# Editing a minibinder against a Clp R domain-containing protein

The target was a Clp R domain-containing protein from Nocardiopsaceae.

Target sequence: MFERFNSDARQAVINASGESERAAHGVVDDVHLLLGLLTEAAGPAAKVLHDHGASLDDLRTRVHGLSVPAAAPPRRGVLRLPRRSDHRPFTRAAKRSLEGALRAAARRRDRSIGGCHVLVALLDTEDGGARRVLADAGVDVQALRTAAEGRLGTAR

Starting minibinder: EEEEEEDDDEEVRRLKRRLFDGMVKYWKRQKKKLGEALAEELRQGLYVTARLLGDKAAERFLAAVEQ

Backbone model:
Amino acid sequence: MFERFNSDARQAVINASGESERAAHGVVDDVHLLLGLLTEAAGPAAKVLHDHGASLDDLRTRVHGLSVPAAAPPRRGVLRLPRRSDHRPFTRAAKRSLEGALRAAARRRDRSIGGCHVLVALLDTEDGGARRVLADAGVDVQALRTAAEGRLGTAR
Amino acid sequence: EEEEEEDDDEEVRRLKRRLFDGMVKYWKRQKKKLGEALAEELRQGLYVTARLLGDKAAERFLAAVEQ
């Protein structure tokens, strides 16, 4: 079933950690996953977001203004990999967004998980901030969700 | 696996395990194709993804790819 975690979904998760670091946040939250989708500009989720008025620069500004715990202390000497942000914890909302994407792909019998699975899951995560950030930016969240859901079939 | 935040139901645990296994398999295929720097960048990115699955999943990922 999940033989492929598509490149745009993988890159979104990777970029989310960088977006949290850019904001000097201590955690990777669902709003950072949202930004991660946008930084993969060629991805289907980024296109759907852009088509509905979500711009990376505007959403970065809004996310940077959120009250999120400060960055965790640096992990000196524990790094086996040369990365600056590899121990920044994911919030429950971020983890549940990935879980929702997995469930959606399983229910549809999709062979892979793409960025649109992640986007739909972000919009459906009740304890997350992604819906609110988008609504505050003037995005029609219902229309966005419908468009993203319509693209799930192209993740095959 | 109880280390999967203990809140996971059985369905979620199974789906996470399948994603984890796929990521390890993907890494092993890609490291043969990529130059050393790109392979290391990919390994780090997959580690971040494994952290999203759970802290113990991330530890298992490092162990699986260090062979």
């Amino acid at each position: 079933m999940f033989e492929r975690f598509n490149s745009d979904a993988r890159q979104a998760v990777i970029n989310a950690s960088g977006e949290s670091e850019r904001a000097a946040h201590g955690v990777v939250d669902d709003v950072h996953l949202l930004l991660g989708l946008l930084t993969e500009a060629a991805g289907p989720a980024a296109k759907v977001l852009h088509d509905h008025g979500a711009s990376l620069d505007d959403l970065r500004t809004r996310v940077h203004g959120l009250s999120v715990p400060a960055a965790a202390p640096p992990r000196r000497g524990v790094l086996r990999l040369p990365r600056r942000s590899d121990h920044r914890p994911f919030t429950r909302a971020a983890k549940r967004s990935l879980e929702g994407a997995l469930r959606a792909a399983a229910r549809r019998r999709d062979r892979s998980i793409g960025g649109c699975h992640v986007l739909v899951a972000l919009l459906d995560t009740e304890d997350g901030g992604a819906r609110r950030v988008l609504a505050d930016a003037g995005v029609d969240v219902q229309a966005l969700r419908t468009a993203a859901e319509g693209r799930l079939g192209t993740a095959r | 696996e109880e280390e999967e935040e203990e809140d996971d139901d059985e369905e979620v645990r199974r789906l996470k395990r399948r994603l984890f296994d796929g990521m390890v398999k993907y890494w092993k295929r890609q490291k043969k194709k990529l130059g050393e720097a790109l392979a290391e960048e990919l390994r780090q990115g997959l580690y971040v993804t494994a952290r999203l699955l759970g802290d113990k999943a991330a530890e298992r990922f490092l162990a699986a790819v260090e062979q």

All structures and binding effects described here were inferred by computation, not observed in experiments.

## Where binder helices 1 and 2 met the target

The first mutant, F20V with Y26F and Q44N, left the modelled interface about as good as before. Binder F26 stayed against target R10 without the tyrosine's hydrogen bond, and the shorter N44 reached target P82 but no longer L81. Position 20 had no steady contact either way. The lost hydrogen bond appeared dispensable in this setting, and the starting design remained the parent sequence.

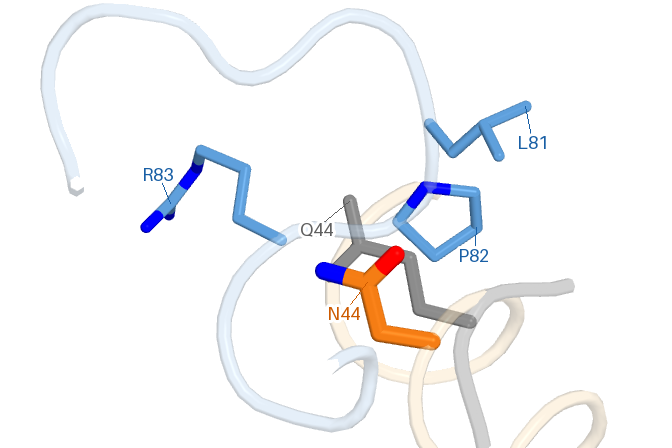
Q44N near target L81, P82 and R83, with the old side chain gray, the new one orange and target residues blue. Dashes in these pictures mark polar contacts in a single prediction; only those that persist from model to model count as bonds in the text.

L19I with R51Y was predicted to destabilize the complex severely, leaving no reliable binding arrangement. Binder L19 had rested against target F5 and L102, while R51 had hydrogen-bonded to the backbone of target D86 and lain against H87 and F90. Isoleucine branches closer to the backbone and tyrosine lacks arginine's flexible, charged tip, so either could have spoiled the fit.

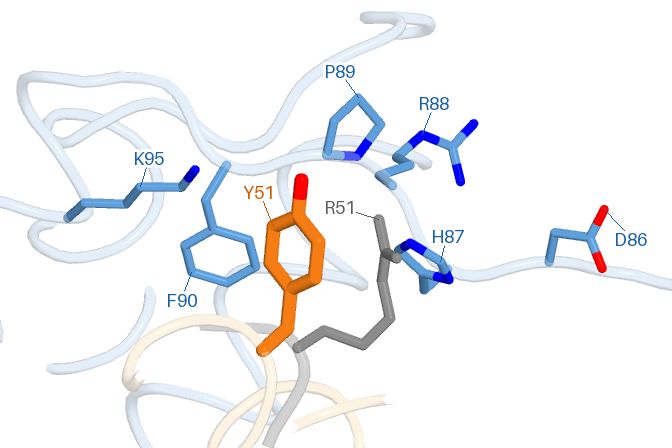
R51Y beside target D86, H87 and F90.

With K16E, R18Y and Y26I, the modelled interface deteriorated sharply, and the binder's position became uncertain. Binder K16 had formed a salt bridge with target E99, so glutamate plausibly turned attraction into repulsion. The other edits replaced side chains that had touched target M1 and F2 (R18) and target R10 (Y26).

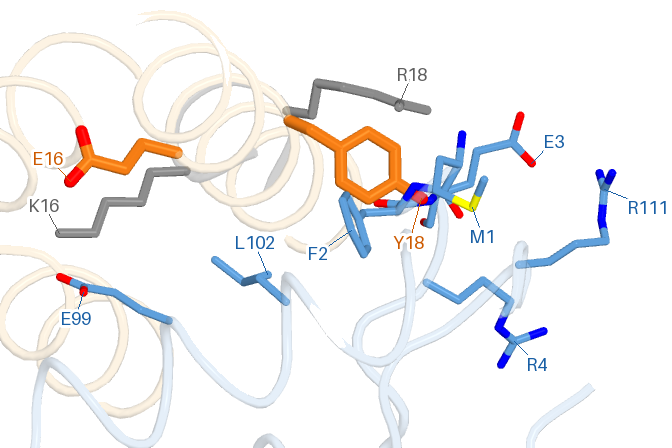
K16E and R18Y overlaid on the parent's pose, near target M1, F2 and E99.

L15G, Y47F and R51Q together were predicted to destabilize the complex greatly. No dependable model emerged, but glycine removed the side chain that had covered target F2, L102 and A106, and may also have loosened helix 1. Glutamine offered less reach than binder R51 toward the target loop, and Y47, next to target L81, lost its hydroxyl.

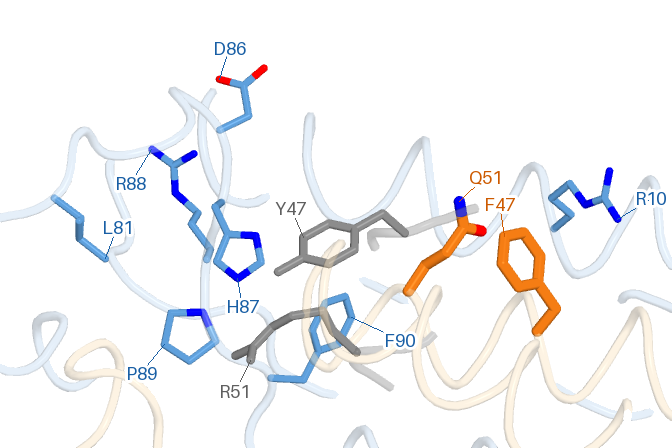
R51Q and Y47F near target L81, D86, H87 and F90.

For V12L with V48M, the modelled interface improved, and the binder shifted its position. L12 kept valine's contact with target E99 and added R103, while M48 kept target F90 and added D86. Longer nonpolar side chains seemed to suit these sites, where they could lie along the stems of charged residues, though neither edit was tested alone. This mutant became the parent sequence.

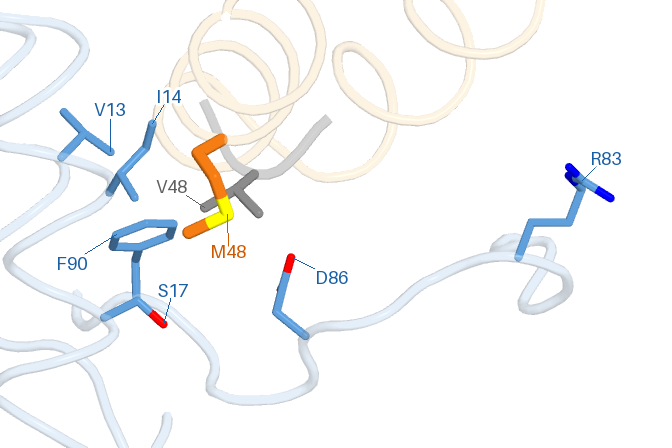
V48M with target D86 and F90 nearby.

Adding L15I, K16D and L42F made the modelled interface deteriorate badly, with no clear placement of the binder. In the parent, L15 had lain against target L102, R103 and A106, and L42 against target R10. Both changed shape, while aspartate replaced K16's salt bridge with a likely repulsion from target E99.

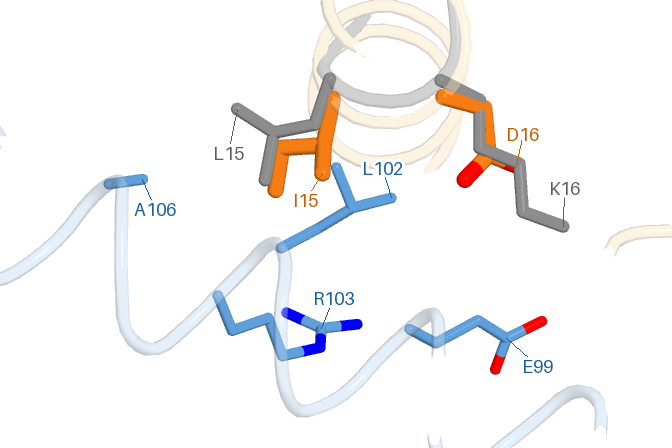
L15I and K16D overlaid on the parent's pose, facing target E99, L102, R103 and A106.

## The target surface around R10, V13 and F90

G22A, W27Y and L52G were predicted to stabilize the complex substantially. Binder A22 gained a contact with target E3, and position 27 had no steady contact before or after. L52 had touched target V13, F90, A94, K95 and L98, whereas glycine only grazed three of them. Elsewhere, binder L19 reached target I113, M48 reached I14 and T49 reached R10, although L42 left R10.

Removing the leucine may have let helix 2 settle more favorably, and alanine may have steadied helix 1, but their contributions could not be separated. All three edits entered the parent sequence.

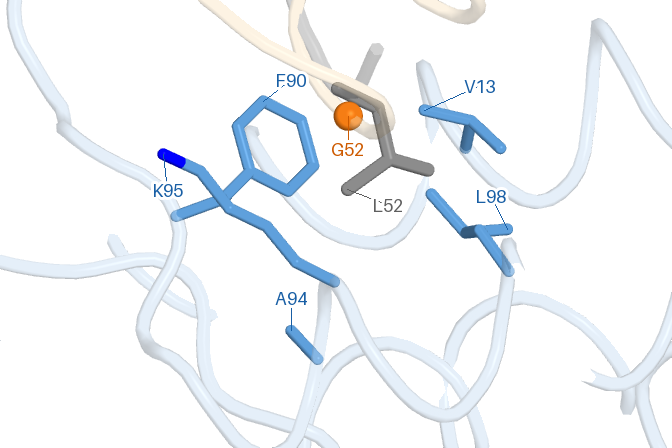
L52G opposite target V13, F90, A94, K95 and L98.

The mutant carrying G45S, K56G and A58G was predicted to destabilize the complex heavily and could not be placed reliably. Binder G45 had only skimmed target R10 and I14, and the other two positions had no steady contacts, so the contacts explained little. Two new glycines might have weakened binder helix 3.

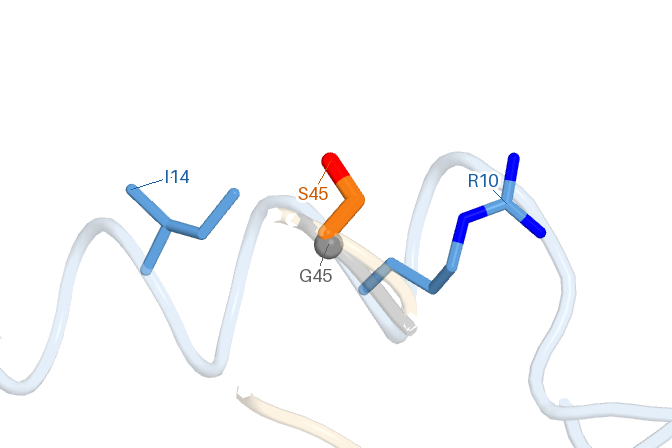
G45S overlaid on the parent's pose, beside target R10 and I14.

Pairing G45S with E5D left the predicted stability essentially unchanged. Binder S45 lay against target R10 and hydrogen-bonded to it, while position 5 stayed out of steady contact. However, binder T49 lost target R10 and V13, and L19 lost I113, perhaps offsetting the gain. Serine was evidently tolerated, which pointed to the glycines as the previous mutant's problem. The parent sequence was kept.

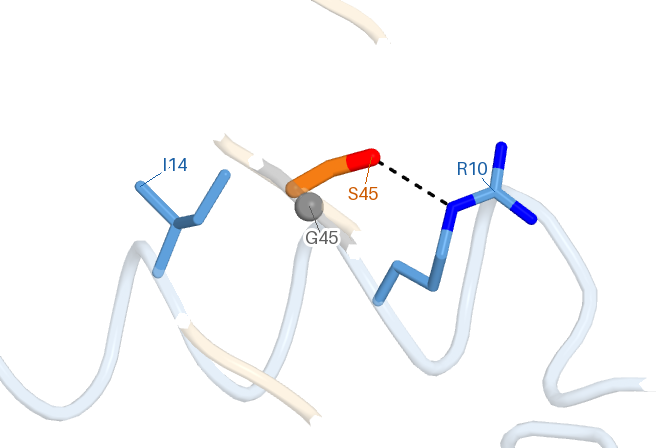
G45S next to target R10 and I14.

## Contacts around target E99, R103 and the N-terminus

Under E11Y, K16N and L46W, the modelled interface deteriorated so far that no credible arrangement remained. Neutral asparagine could not preserve binder K16's salt bridge to target E99, and tyrosine removed a negative charge lying near target R103. Tryptophan may also have been too bulky where L46 had met target R10.

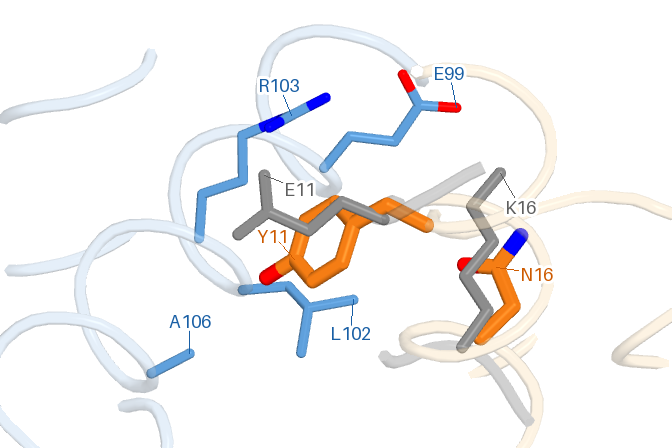
E11Y and K16N overlaid on the parent's pose, near target E99 and R103.

L15D, L46D and T49Q were predicted to destabilize the complex drastically, leaving the binder's location unresolved. Both binder leucines had been near target arginines, R103 and R10 respectively, but complementary charge did not rescue this mutant. The leucines had probably served as nonpolar surfaces, especially L15 against target L102 and A106. Glutamine also lengthened the side chain that had fitted among target F5, R10 and V13.

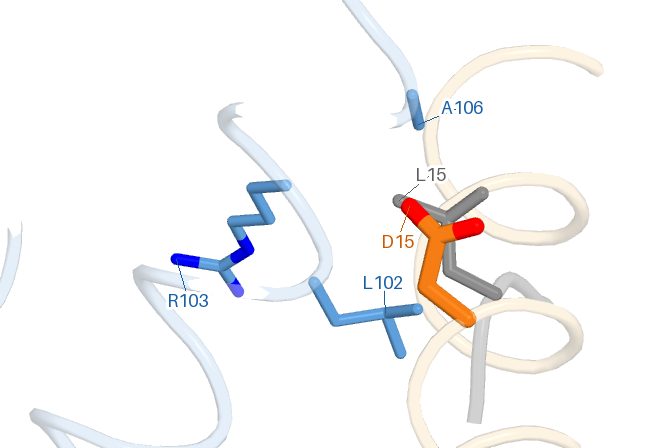
L15D facing target L102, R103 and A106.

The modelled interface also deteriorated steeply with D8Q, A22I and Y47F, which gave no trustworthy complex. Of these binder residues, only A22 had held a steady contact in the parent, with target E3. A bulky, branched side chain may not have fitted there, although the other edits could have acted indirectly.

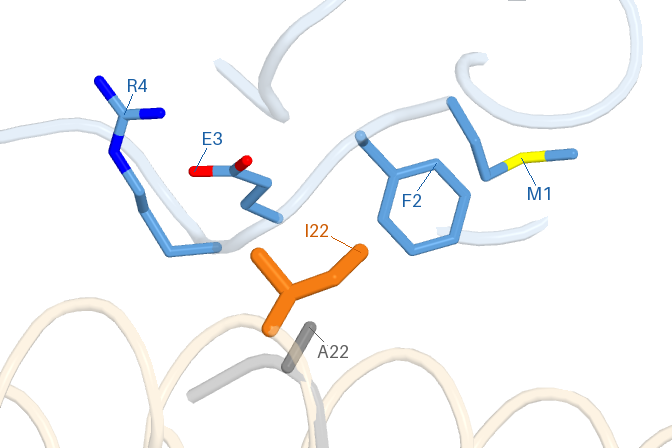
A22I overlaid on the parent's pose, beside target residues M1 to R4.

## Target F5, L102 and the loop leading to F90

A large destabilization was predicted for L19W, R51K and L53V, with no well-defined binding position. Binder L19 had been surrounded by target F2, R4, F5, L102 and I113, probably leaving little room for tryptophan. Lysine kept R51's charge but lacked the branched tip suited to bonding with the backbones of target S85 and R88. Valine shortened L53's reach toward target L98 and E99.

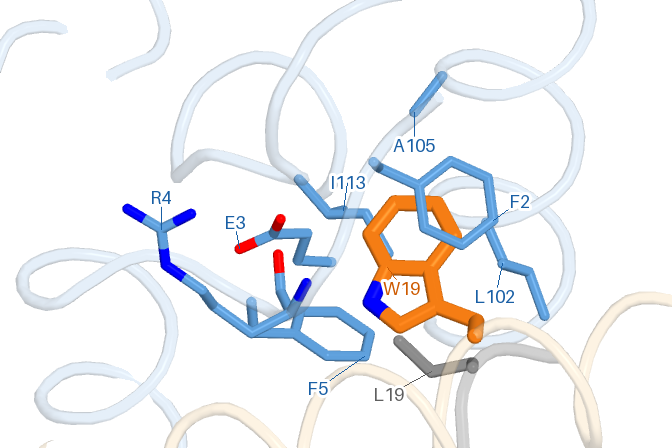
L19W overlaid on the parent's pose, among target F2, R4, F5, L102 and I113.

With L19V and G52W, the modelled interface deteriorated markedly, although the binder could still be positioned. V19 kept target F2, F5 and L102 but lost R4 and I113. W52 pressed against target F90 and L98, while binder T49 lost target R10 and V13, and L53 lost E99. The large ring may have propped helix 2 away, while valine underfilled its site.

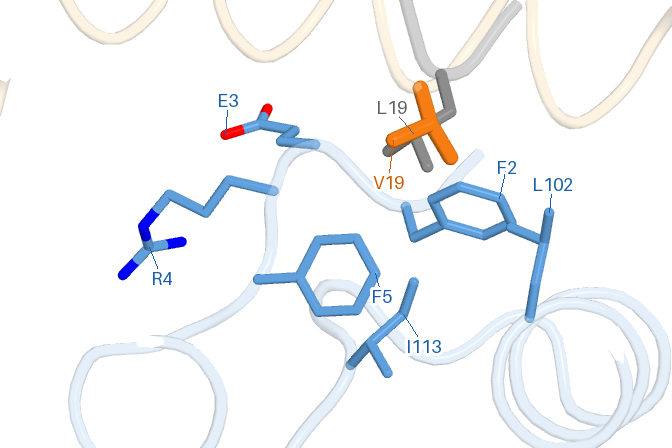
L19V among target F2, R4, F5, L102 and I113.

D8R, R51Y and L53N were predicted to destabilize the complex strongly, and no convincing arrangement was found. Tyrosine again replaced the binder arginine that bonded to the target loop, and asparagine put a polar group where L53 had met target L98. Binder D8 had no steady contact to lose.

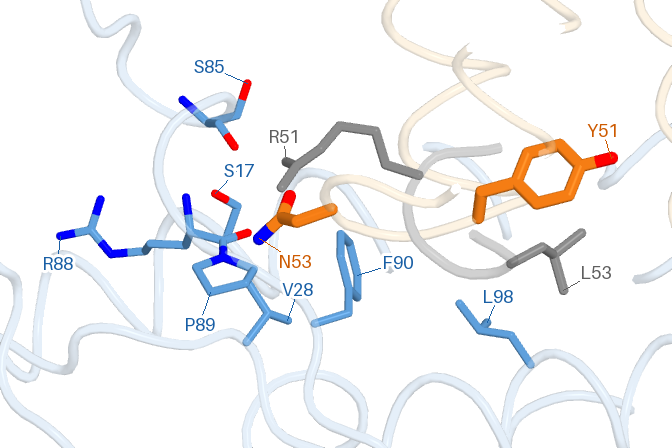
R51Y and L53N overlaid on the parent's pose, near target S85, R88, F90 and L98.

For L19R with Q44K, the modelled interface deteriorated greatly, and the binder's placement was doubtful. Binder Q44 had no steady contact in this parent, making L19R the likelier cause. It would have pushed a long, charged side chain into the largely nonpolar patch of target F2, F5, L102 and I113.

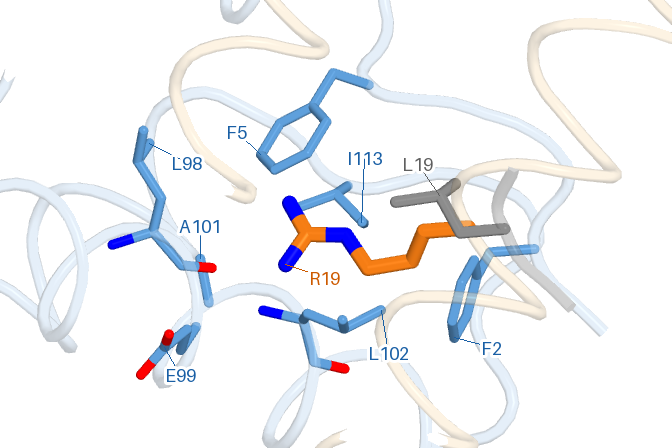
L19R overlaid on the parent's pose, near target F2, F5, L102 and I113.

## Binder helix 2 beside target F5 and R10

G45S, T49V and E66A together were predicted to stabilize the complex. Binder S45 again hydrogen-bonded to target R10, and this time position 49 kept its contacts with target F5, R10 and V13. Valine resembles threonine in shape but has a methyl in place of the hydroxyl, which plausibly suited F5 and V13 better. Binder L19 lost target I113, and position 66, in a loop, made no steady contact before or after. No edit could be credited alone, and all three were kept.

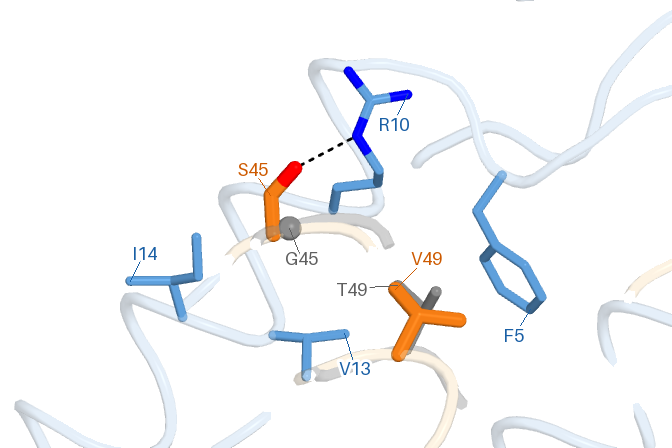
T49V and G45S beside target F5, R10, V13 and I14.

## What the target wants from a binder

That last mutant was the best design overall, with a confidently modelled interface and far greater predicted stability than the starting complex. It carried V12L, G22A, W27Y, G45S, V48M, T49V, L52G and E66A.

Final sequence: EEEEEEDDDEELRRLKRRLFDAMVKYYKRQKKKLGEALAEELRQSLYMVARGLGDKAAERFLAAVAQ

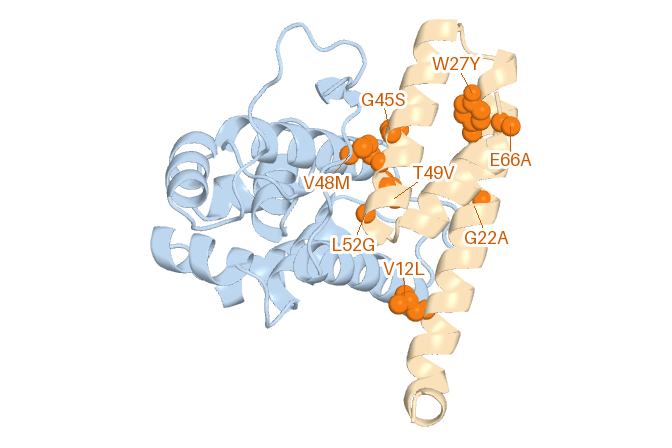
The final complex, with the target pale blue, the binder pale orange and side chains that differ from the start as orange spheres.

On binder helix 1, the predictions favored leucines at 15 and 19 to cover target F2, F5, L102 and A106, another at 12 along target E99 and R103, and a small alanine at 22 against target E3. Salt bridges flanked these contacts, from binder K16 to target E99 and from binder E11 to target R103.

On helix 2, they favored serine at 45 and leucine at 46 against target R10, methionine at 48 against I14 and F90, and valine at 49 against F5 and V13. They also favored arginine at 51 to hydrogen-bond with the target loop's backbone, glycine at 52, and leucine at 53 against target L98.

The predictions argued against changing the shape or polarity of binder L15 and L19, removing the positive charge at 16, replacing R51, adding bulk at 22, 46 or 52, and putting glycines into helix 3. Because every mutant combined edits, these preferences remained inferences, best supported at positions 15, 16, 19 and 51, where several different replacements each accompanied a large predicted loss of stability.